A tyrosine on a helix, offering both a broad ring and a hydrogen-bonding hydroxyl, stands out on the target, a GyrI-like small molecule binding domain-containing protein.

Target sequence: MTYDFKKEQKQFYKPGKKPELIDVPKMTYIVVRGKGNPNVDDSEYKRTIQLLYGIAYTIKMSKKGTHKIKDYFDFVVPPLEGLWWQDGNNGVDYTHKEKFEFISMIRVPDFVTQDVLDWAIKEASEKKDSDFSKVKLITLEEGKCVQVMHVGAYDDEPATIEKMKEFAKQNGVVPDYSEKRSHHEIYLSDPRRTKIENLKTVIRIPVK

The binder is a nanobody, numbered sequentially rather than by an antibody scheme, and starts as: EVQLVESGGGLVQAGGSLRLSCVASGIDISGYAMAWYRQPPGNERDWVATIYPGADEYADSVKGRFTVSRDNAKNTLYLQMNSLEPEDTATYYCWDFEDDIWGQGTLVTVSS

The predicted pose of the binder on its target:
């Protein structure tokens, strides 16, 4: 039986279309940091995604090889996520995408330790003749957030964010952007293969 | 139950093109990694391409000639093969990483 975070922990991956409060516990991620406009060809962002999936599937597919990972269990590789910010901005400014900084991430099971990641980087780098050393392991406890399912184009997110801010105000909380608390997205759709009107993205904003 | 059915193979001249299909049932392939492999006559299965939810990868031997794609509405994985060479002759299989399920394969023969 394969563990699927989206099915076992639906509250974090399948919120409704109306904003809600949630407490996000500590989770383990593989991550790559980058900057720049994610929509340009040959972007740093597209390279970070390739690195993350390469490592995630190397760890998952260890089950078919000779390397044994302590406490391993088979899992469905969860959706791509991202933390997004722009220096000096409170939140994100969709009109200046070239100023984006980001941490792209994929959640992994807690059995993924630094030793596991080191092995996966070596294994993937050898097999694909490519440098995976930018992939890092972090734990992150986001805490109190407002989240919502956004359906549609990424450029329509400002309208959704305004609804999230209205909800926050009505519930006595305010956005809490800081160095460690950023605009967070979870991508449930592949934009290369999904009609724009059907794209599903969880938007999560830290609040206090 | 999960089933994968490949089609679109056949005989083609070197330099030609083919498009292979892999129709899935019993699983929604959107959001999962899927792959194409091939088995040349008398040889082991070789990896060809993988499509992840957000990225694609290709074996060096097919980069620039082959393109993997999927149509989520039809629950179908594709392999577009251009500039075919005799060395591409093989039985082509699609593979579901999550369930470890293979199709039965479709034969591609590339003549000189």
């Amino acid at each position: 039986m394969t563990y699927d975070f989206k099915k076992e922990q639906k509250q974090f991956y399948k919120p409704g279309k109306k904003p809600e409060l949630i407490d996000v516990p500590k989770m383990t991620y593989i991550v790559v940091r980058g900057k720049g406009n994610p929509n340009v060809d040959d972007s740093e962002y597209k390279r970070t995604i390739q690195l993350l999936y390469g490592i995630a599937y190397t760890i998952k597919m260890s089950k078919k090889g000779t390397h044994k990972i302590k406490d391993y269990f088979d899992f469905v590789v969860p959706p791509l996520e991202g933390l997004w910010w722009q220096d000096g901005n409170n939140g994100v400014d969709y009109t200046h995408k070239e100023k984006f900084e980001f941490i792209s991430m994929i959640r992994v099971p807690d059995f993924v330790t630094q030793d596991v990641l080191d092995w996966a980087i070596k294994e993937a780098s050898e097999k694909k003749d490519s440098d995976f050393s930018k992939v890092k392991l972090i734990t992150l406890e986001e805490g109190k957030c407002v989240q919502v399912m956004h359906v549609g184009a990424y450029d329509d997110e400002p309208a959704t964010i305004e609804k999230m801010k209205e909800f926050a105000k009505q519930n006595g909380v305010v956005p809490d952007y800081s160095e460690k608390r950023s605009h967070h997205e979870i991508y449930l759709s592949d934009p290369r293969r999904t009609k724009i009107e059907n794209l599903k993205t969880v938007i999560r904003i830290p609040v206090k | 139950e999960v089933q994968l059915v490949e089609s679109g193979g056949g005989l083609v001249q070197a330099g030609g093109s083919l498009r292979l299909s892999c129709v899935a049932s019993g699983i929604d392939i959107s959001g999962y990694a899927m792959a194409w492999y091939r088995q040349p006559p008398g040889n082991e299965r070789d990896w060809v391409a993988t499509i992840y939810p957000g990225a694609d990868e290709y074996a060096d031997s097919v980069k620039g000639r082959f393109t993997v794609s999927r149509d989520n509405a039809k629950n179908t994985l594709y392999l577009q093969m251009n500039s075919l060479e005799p060395e591409d002759t093989a039985t082509y299989y699609c593979w579901d990483f999550e369930d470890d399920i293979w199709g039965q394969g479709t034969l591609v023969t590339v003549s000189s």

All structures and binding effects here come from computation, not experiment. Each mutant is compared with the working design, the best so far.

## Mutant 1

What do P53R and E57W do in the binder's CDR2 loop?

Result: The mutant scores below the starting design. Neither can be placed reliably on the target, so contacts offer no explanation.

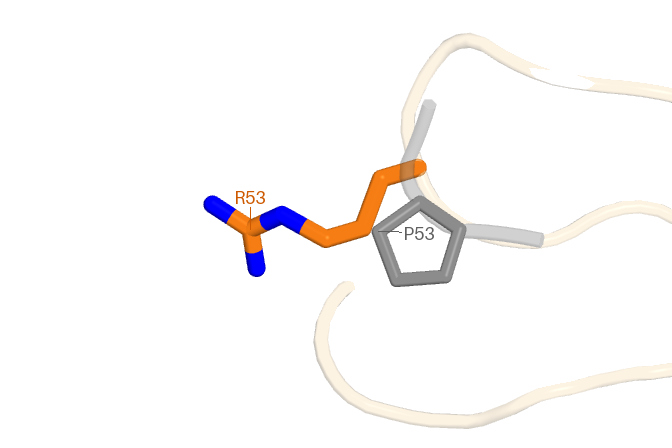
P53R with the old binder overlaid on the new pose: old side chain gray, new orange, and no target residue (blue elsewhere) near enough to draw. These views use one predicted model apiece and draw its polar contacts as dashes; some don't hold up in repeat predictions, and the text doesn't count them.

## Mutant 2

What about a small polar residue there, P53N?

Result: It is predicted to bind worse. Its placement is also uncertain, and proline stays.

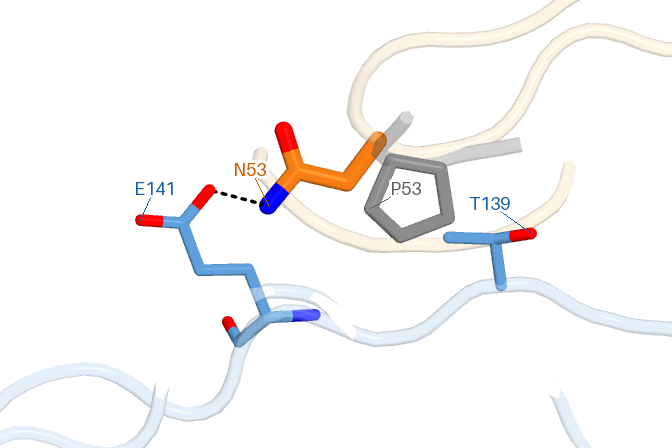
P53N near target T139 and E141, with the old binder overlaid on the new pose.

## Mutant 3

How do the acidic edits A55D in CDR2 and W95D in CDR3 fare?

Result: Together they are predicted to weaken binding. There is still no dependable pose to show why.

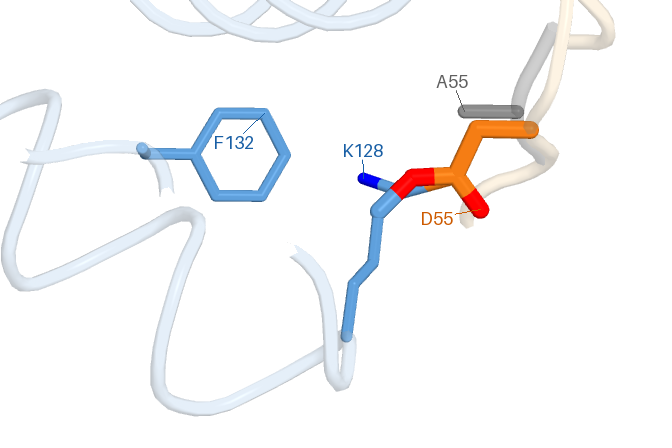
A55D near target K128 and F132, with the old binder overlaid on the new pose.

## Mutant 4

What happens when E57M removes a charge from CDR2?

Result: The edit is predicted to strengthen binding and enters the working design. A defined pose emerges, with M57 against target Q50, K128 and F132. Flexible, nonpolar methionine plausibly suits the phenyl ring and the lysine's hydrocarbon stem better than glutamate does.

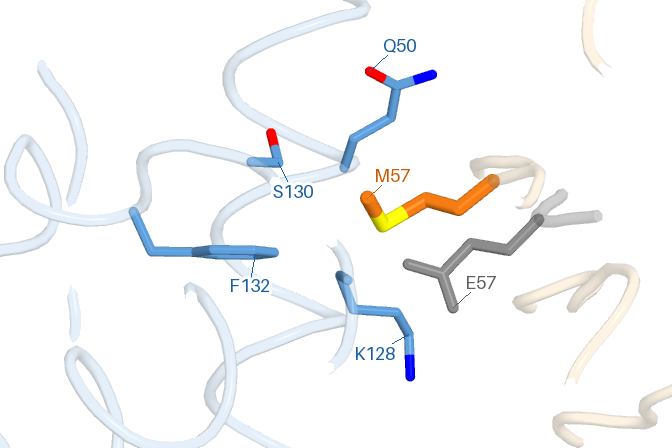
E57M with target Q50, K128 and F132.

## Mutant 5

What does lengthening a CDR2 side chain with A55Q do?

Result: It scores far below the working design. A55 rests against target I49 and Q50, whereas the mutant has no reliable pose. Glutamine may be too large for the space a methyl group fills.

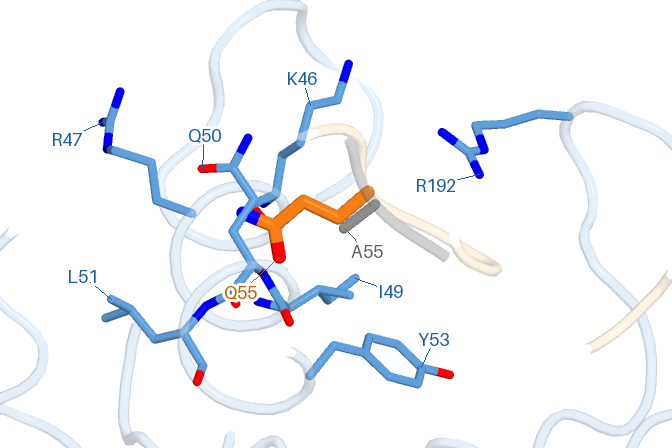
A55Q overlaid on the earlier pose, near target I49, Q50 and Y53.

## Mutant 6

How does swapping acids for aromatics, D56Y and E98W, affect the complex?

Result: The pair is predicted to destabilize it greatly. Binder D56 forms a salt bridge with target R192 and a backbone hydrogen bond to Q50, while binder E98 pairs with target K60. Losing these charge pairs may explain why the pose becomes uncertain, though the edits cannot be judged separately.

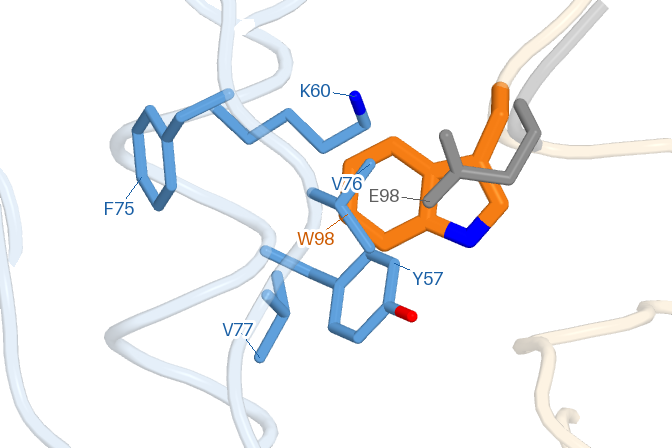
E98W overlaid on the earlier pose, near target Y57, K60 and V76.

## Mutant 7

What follows from the adjacent CDR2 edits P53D and G54T?

Result: The mutant is predicted to bind far worse, with no clear pose. Binder P53 lies against target Y53, its backbone hydrogen bonding to R192, while binder G54 grazes target I49, Y53 and R192. Replacing both proline and glycine may reshape the loop.

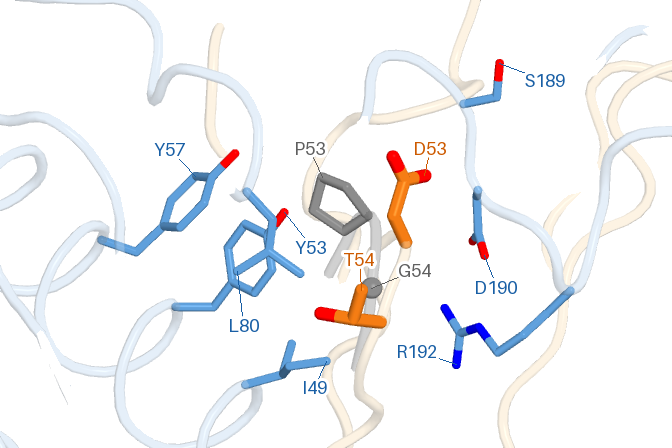
P53D and G54T overlaid on the earlier pose, near target I49, Y53 and R192.

## Mutant 8

How does the ring introduced by A55H fare?

Result: It scores far below the working design. Alanine's fit against target I49 and Q50 again gives way to an uncertain pose, consistent with limited room.

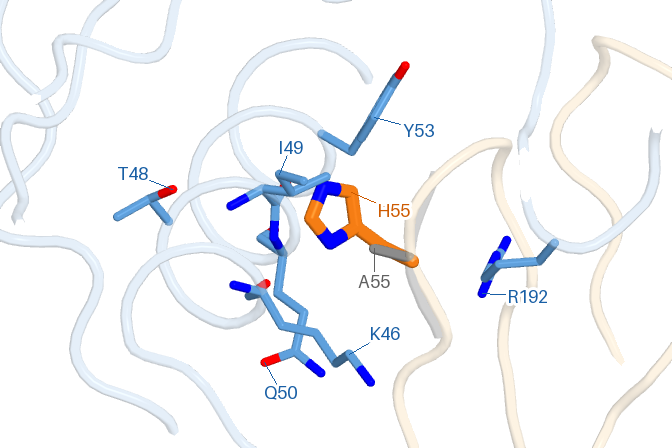
A55H overlaid on the earlier pose, near target I49, Q50 and Y53.

## Mutant 9

What does F97M, trading a ring for a flexible chain, do in CDR3?

Result: It is predicted to stabilize the complex and is kept. F97 contacts target Y57 and M61, while M97 centres on Y57. Binder E98 now packs against that tyrosine and hydrogen bonds to it, so the benefit may come from letting a neighbour settle.

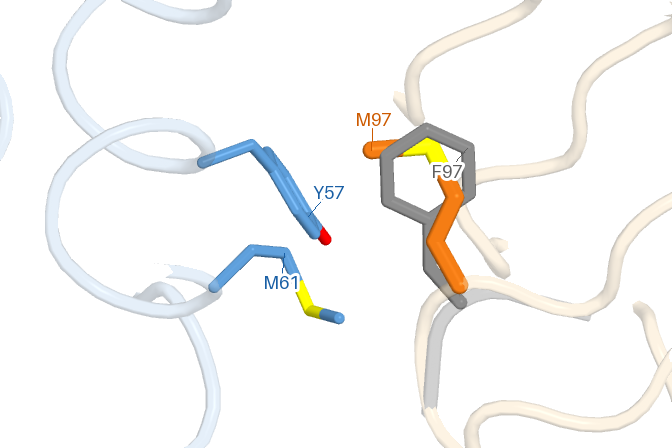
F97M with target Y57 and M61.

## Mutant 10

What if Y52R and D100N make the binder more positive?

Result: It is predicted to bind far worse and cannot be placed confidently. Binder Y52 lies across target Y53, G54 and Y57, with a backbone hydrogen bond to R192, and binder D100 forms a salt bridge with target K64. Losing the ring, the charge pair or both could be responsible.

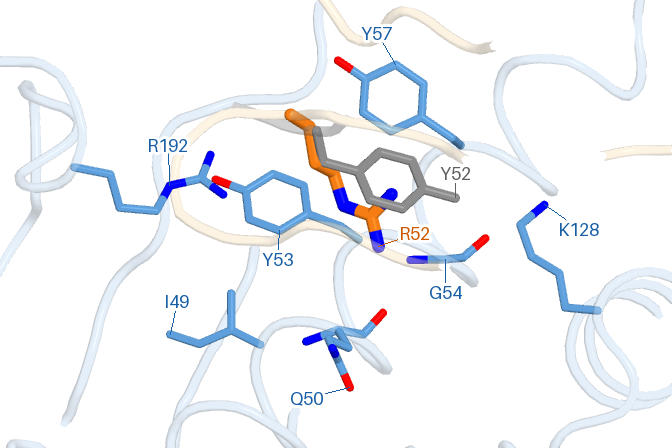
Y52R overlaid on the earlier pose, near target Y53, G54 and Y57.

## Mutant 11

What about removing polar groups with Y52F and E98V?

Result: The mutant scores far below the working design, and its pose is unresolved. Phenylalanine keeps the ring but lacks the hydroxyl. Valine cannot reproduce glutamate's hydrogen bond to target Y57 or salt bridge with K60. Either edit might matter.

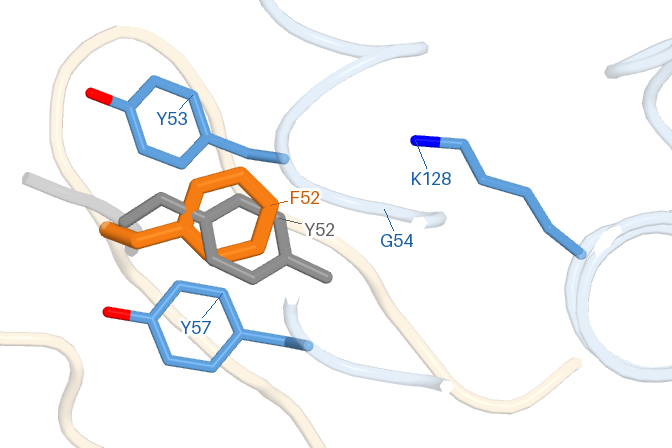
Y52F with target Y53, G54, Y57 and K128.

## Mutant 12

How do Y32D in CDR1 and G54F in CDR2 fare?

Result: They are predicted to strengthen binding, and both carry forward. Where glycine only brushes the surface, F54 packs against target Y53, L80, Y187, S189, D190 and P191. Binder Y52 loses contact with target G54, as does binder P53 with target Y57. Position 32 makes no lasting contact before or after, so burial of the new ring is the likelier cause, although it is not tested alone.

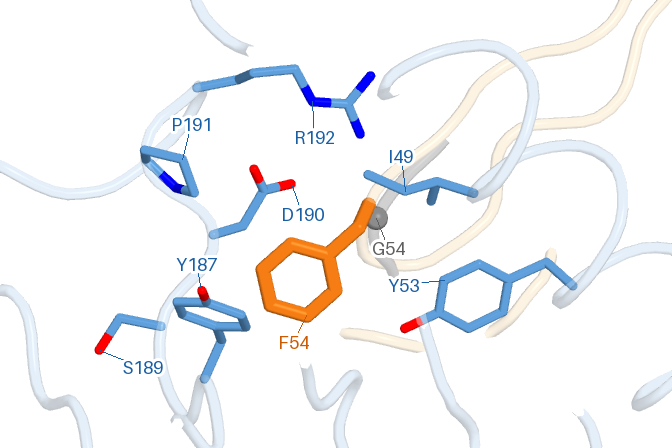
G54F with target Y53, Y187, S189, D190 and P191.

## Mutant 13

What does shortening side chains with A33G and E98D do?

Result: This mutant scores above the working design and replaces it. In CDR1, A33's packing on target Y57 becomes a backbone hydrogen bond from G33. Binder D98 keeps the packing and hydrogen bond with that tyrosine but gives up the salt bridge to target K60. Binder Y52 regains target G54. Together, the shorter residues may let the loops approach the helix more closely.

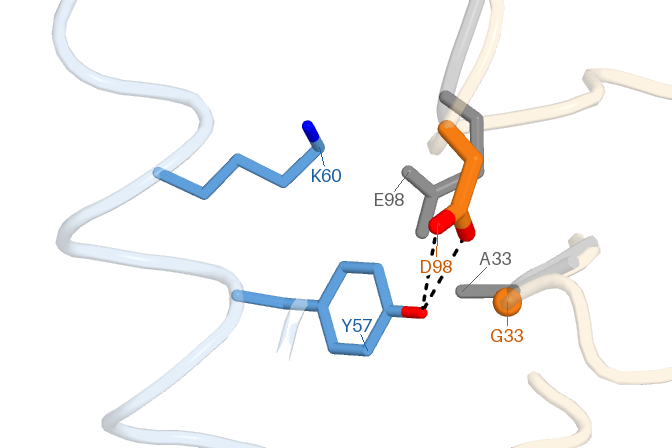
E98D and A33G with target Y57 and K60.

## Mutant 14

What happens when F54L accompanies the reversal D98E?

Result: The pair is predicted to weaken binding greatly. L54 still reaches target Y53, L80 and D190, but not Y187, S189 or P191. Binder E98 restores the salt bridge with target K60, yet this does not rescue the mutant. Leucine probably fills the hollow less well, though the longer acid may also cost something.

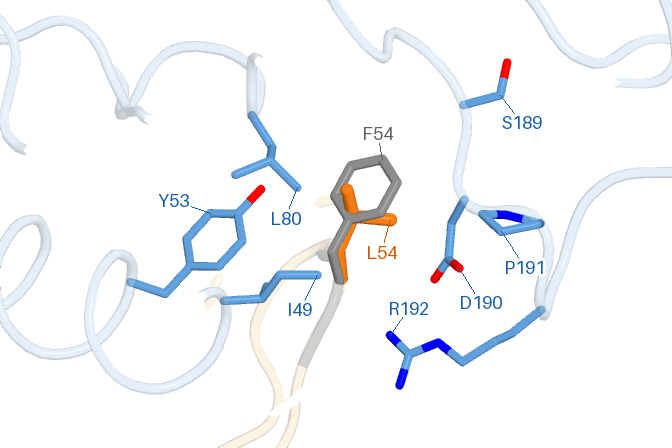
F54L with target Y53, L80, D190 and P191.

## Mutant 15

How does a short amide, A55N, fare?

Result: It is predicted to bind far worse. N55 touches target Q50 but loses I49. Binder D56 loses its backbone hydrogen bond to target Q50, and binder Y52 and M57 lose target G54 and F132, respectively. New contacts, including a salt bridge from binder D56 to target R193, apparently fail to compensate. Even modest bulk here seems to shift CDR2.

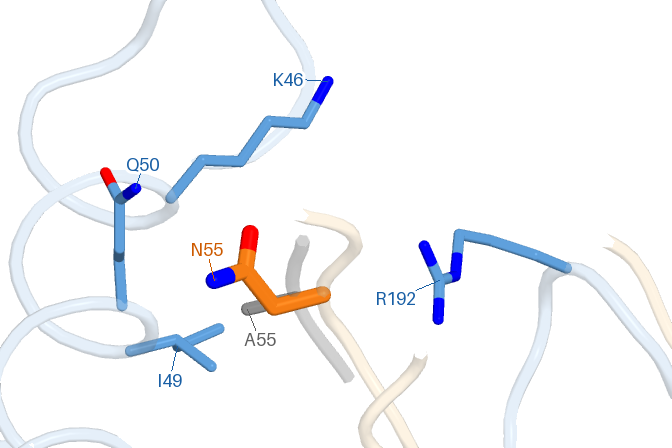
A55N with target K46, I49, Q50 and R192.

## Mutant 16

What do S30D in CDR1 and T50F and I51V in CDR2 do together?

Result: They are predicted to stabilize the complex and are kept. F50 packs against target K128, which T50 only skims. Binder M57 also gains contact with that lysine, and framework W47 gains a hydrogen bond to the backbone of target K127. Binder position 51 stays marginal, and position 30 has no consistent contact. A ring against the lysine's stem is a plausible cause, but no mutant isolates it.

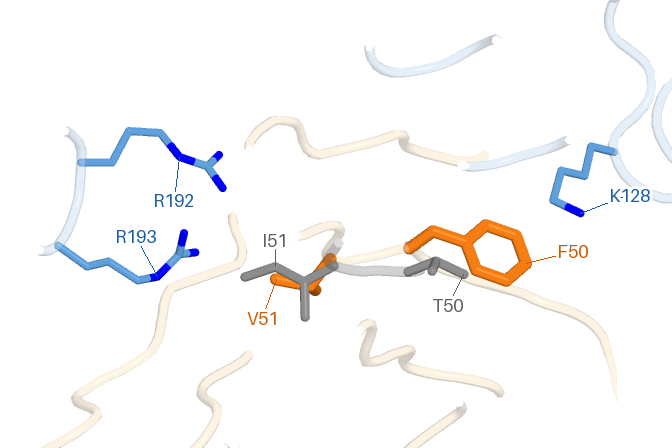
T50F and I51V with target K128, R192 and R193.

## What the target favors

Mutant 16 is the best design overall, scoring far above the start with a confidently predicted interface. It carries S30D, Y32D, A33G, T50F, I51V, G54F, E57M, F97M and E98D.

Final sequence: EVQLVESGGGLVQAGGSLRLSCVASGIDIDGDGMAWYRQPPGNERDWVAFVYPFADMYADSVKGRFTVSRDNAKNTLYLQMNSLEPEDTATYYCWDMDDDIWGQGTLVTVSS

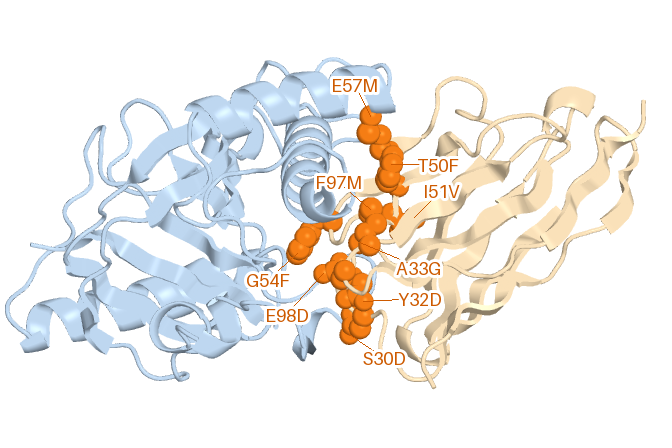
The final complex, with the target pale blue, the binder pale orange and side chains changed from the start as orange spheres.

The predictions favor a largely nonpolar CDR2. Binder Y52 and P53 lie against target Y53, F54 sets its ring among target Y53, L80 and P191, and F50 and M57 cover target K128. Around target Y57, they favor a small residue at binder position 33, flexible methionine at 97 and a hydrogen-bonding acid at 98. Acids at binder positions 56 and 100 complement target R192 and K64.

The clearest thing to avoid is enlarging binder A55. On the less direct evidence of paired edits, the predictions also disfavor shrinking F54, replacing Y52 or P53, and removing the acids at 56, 98 and 100.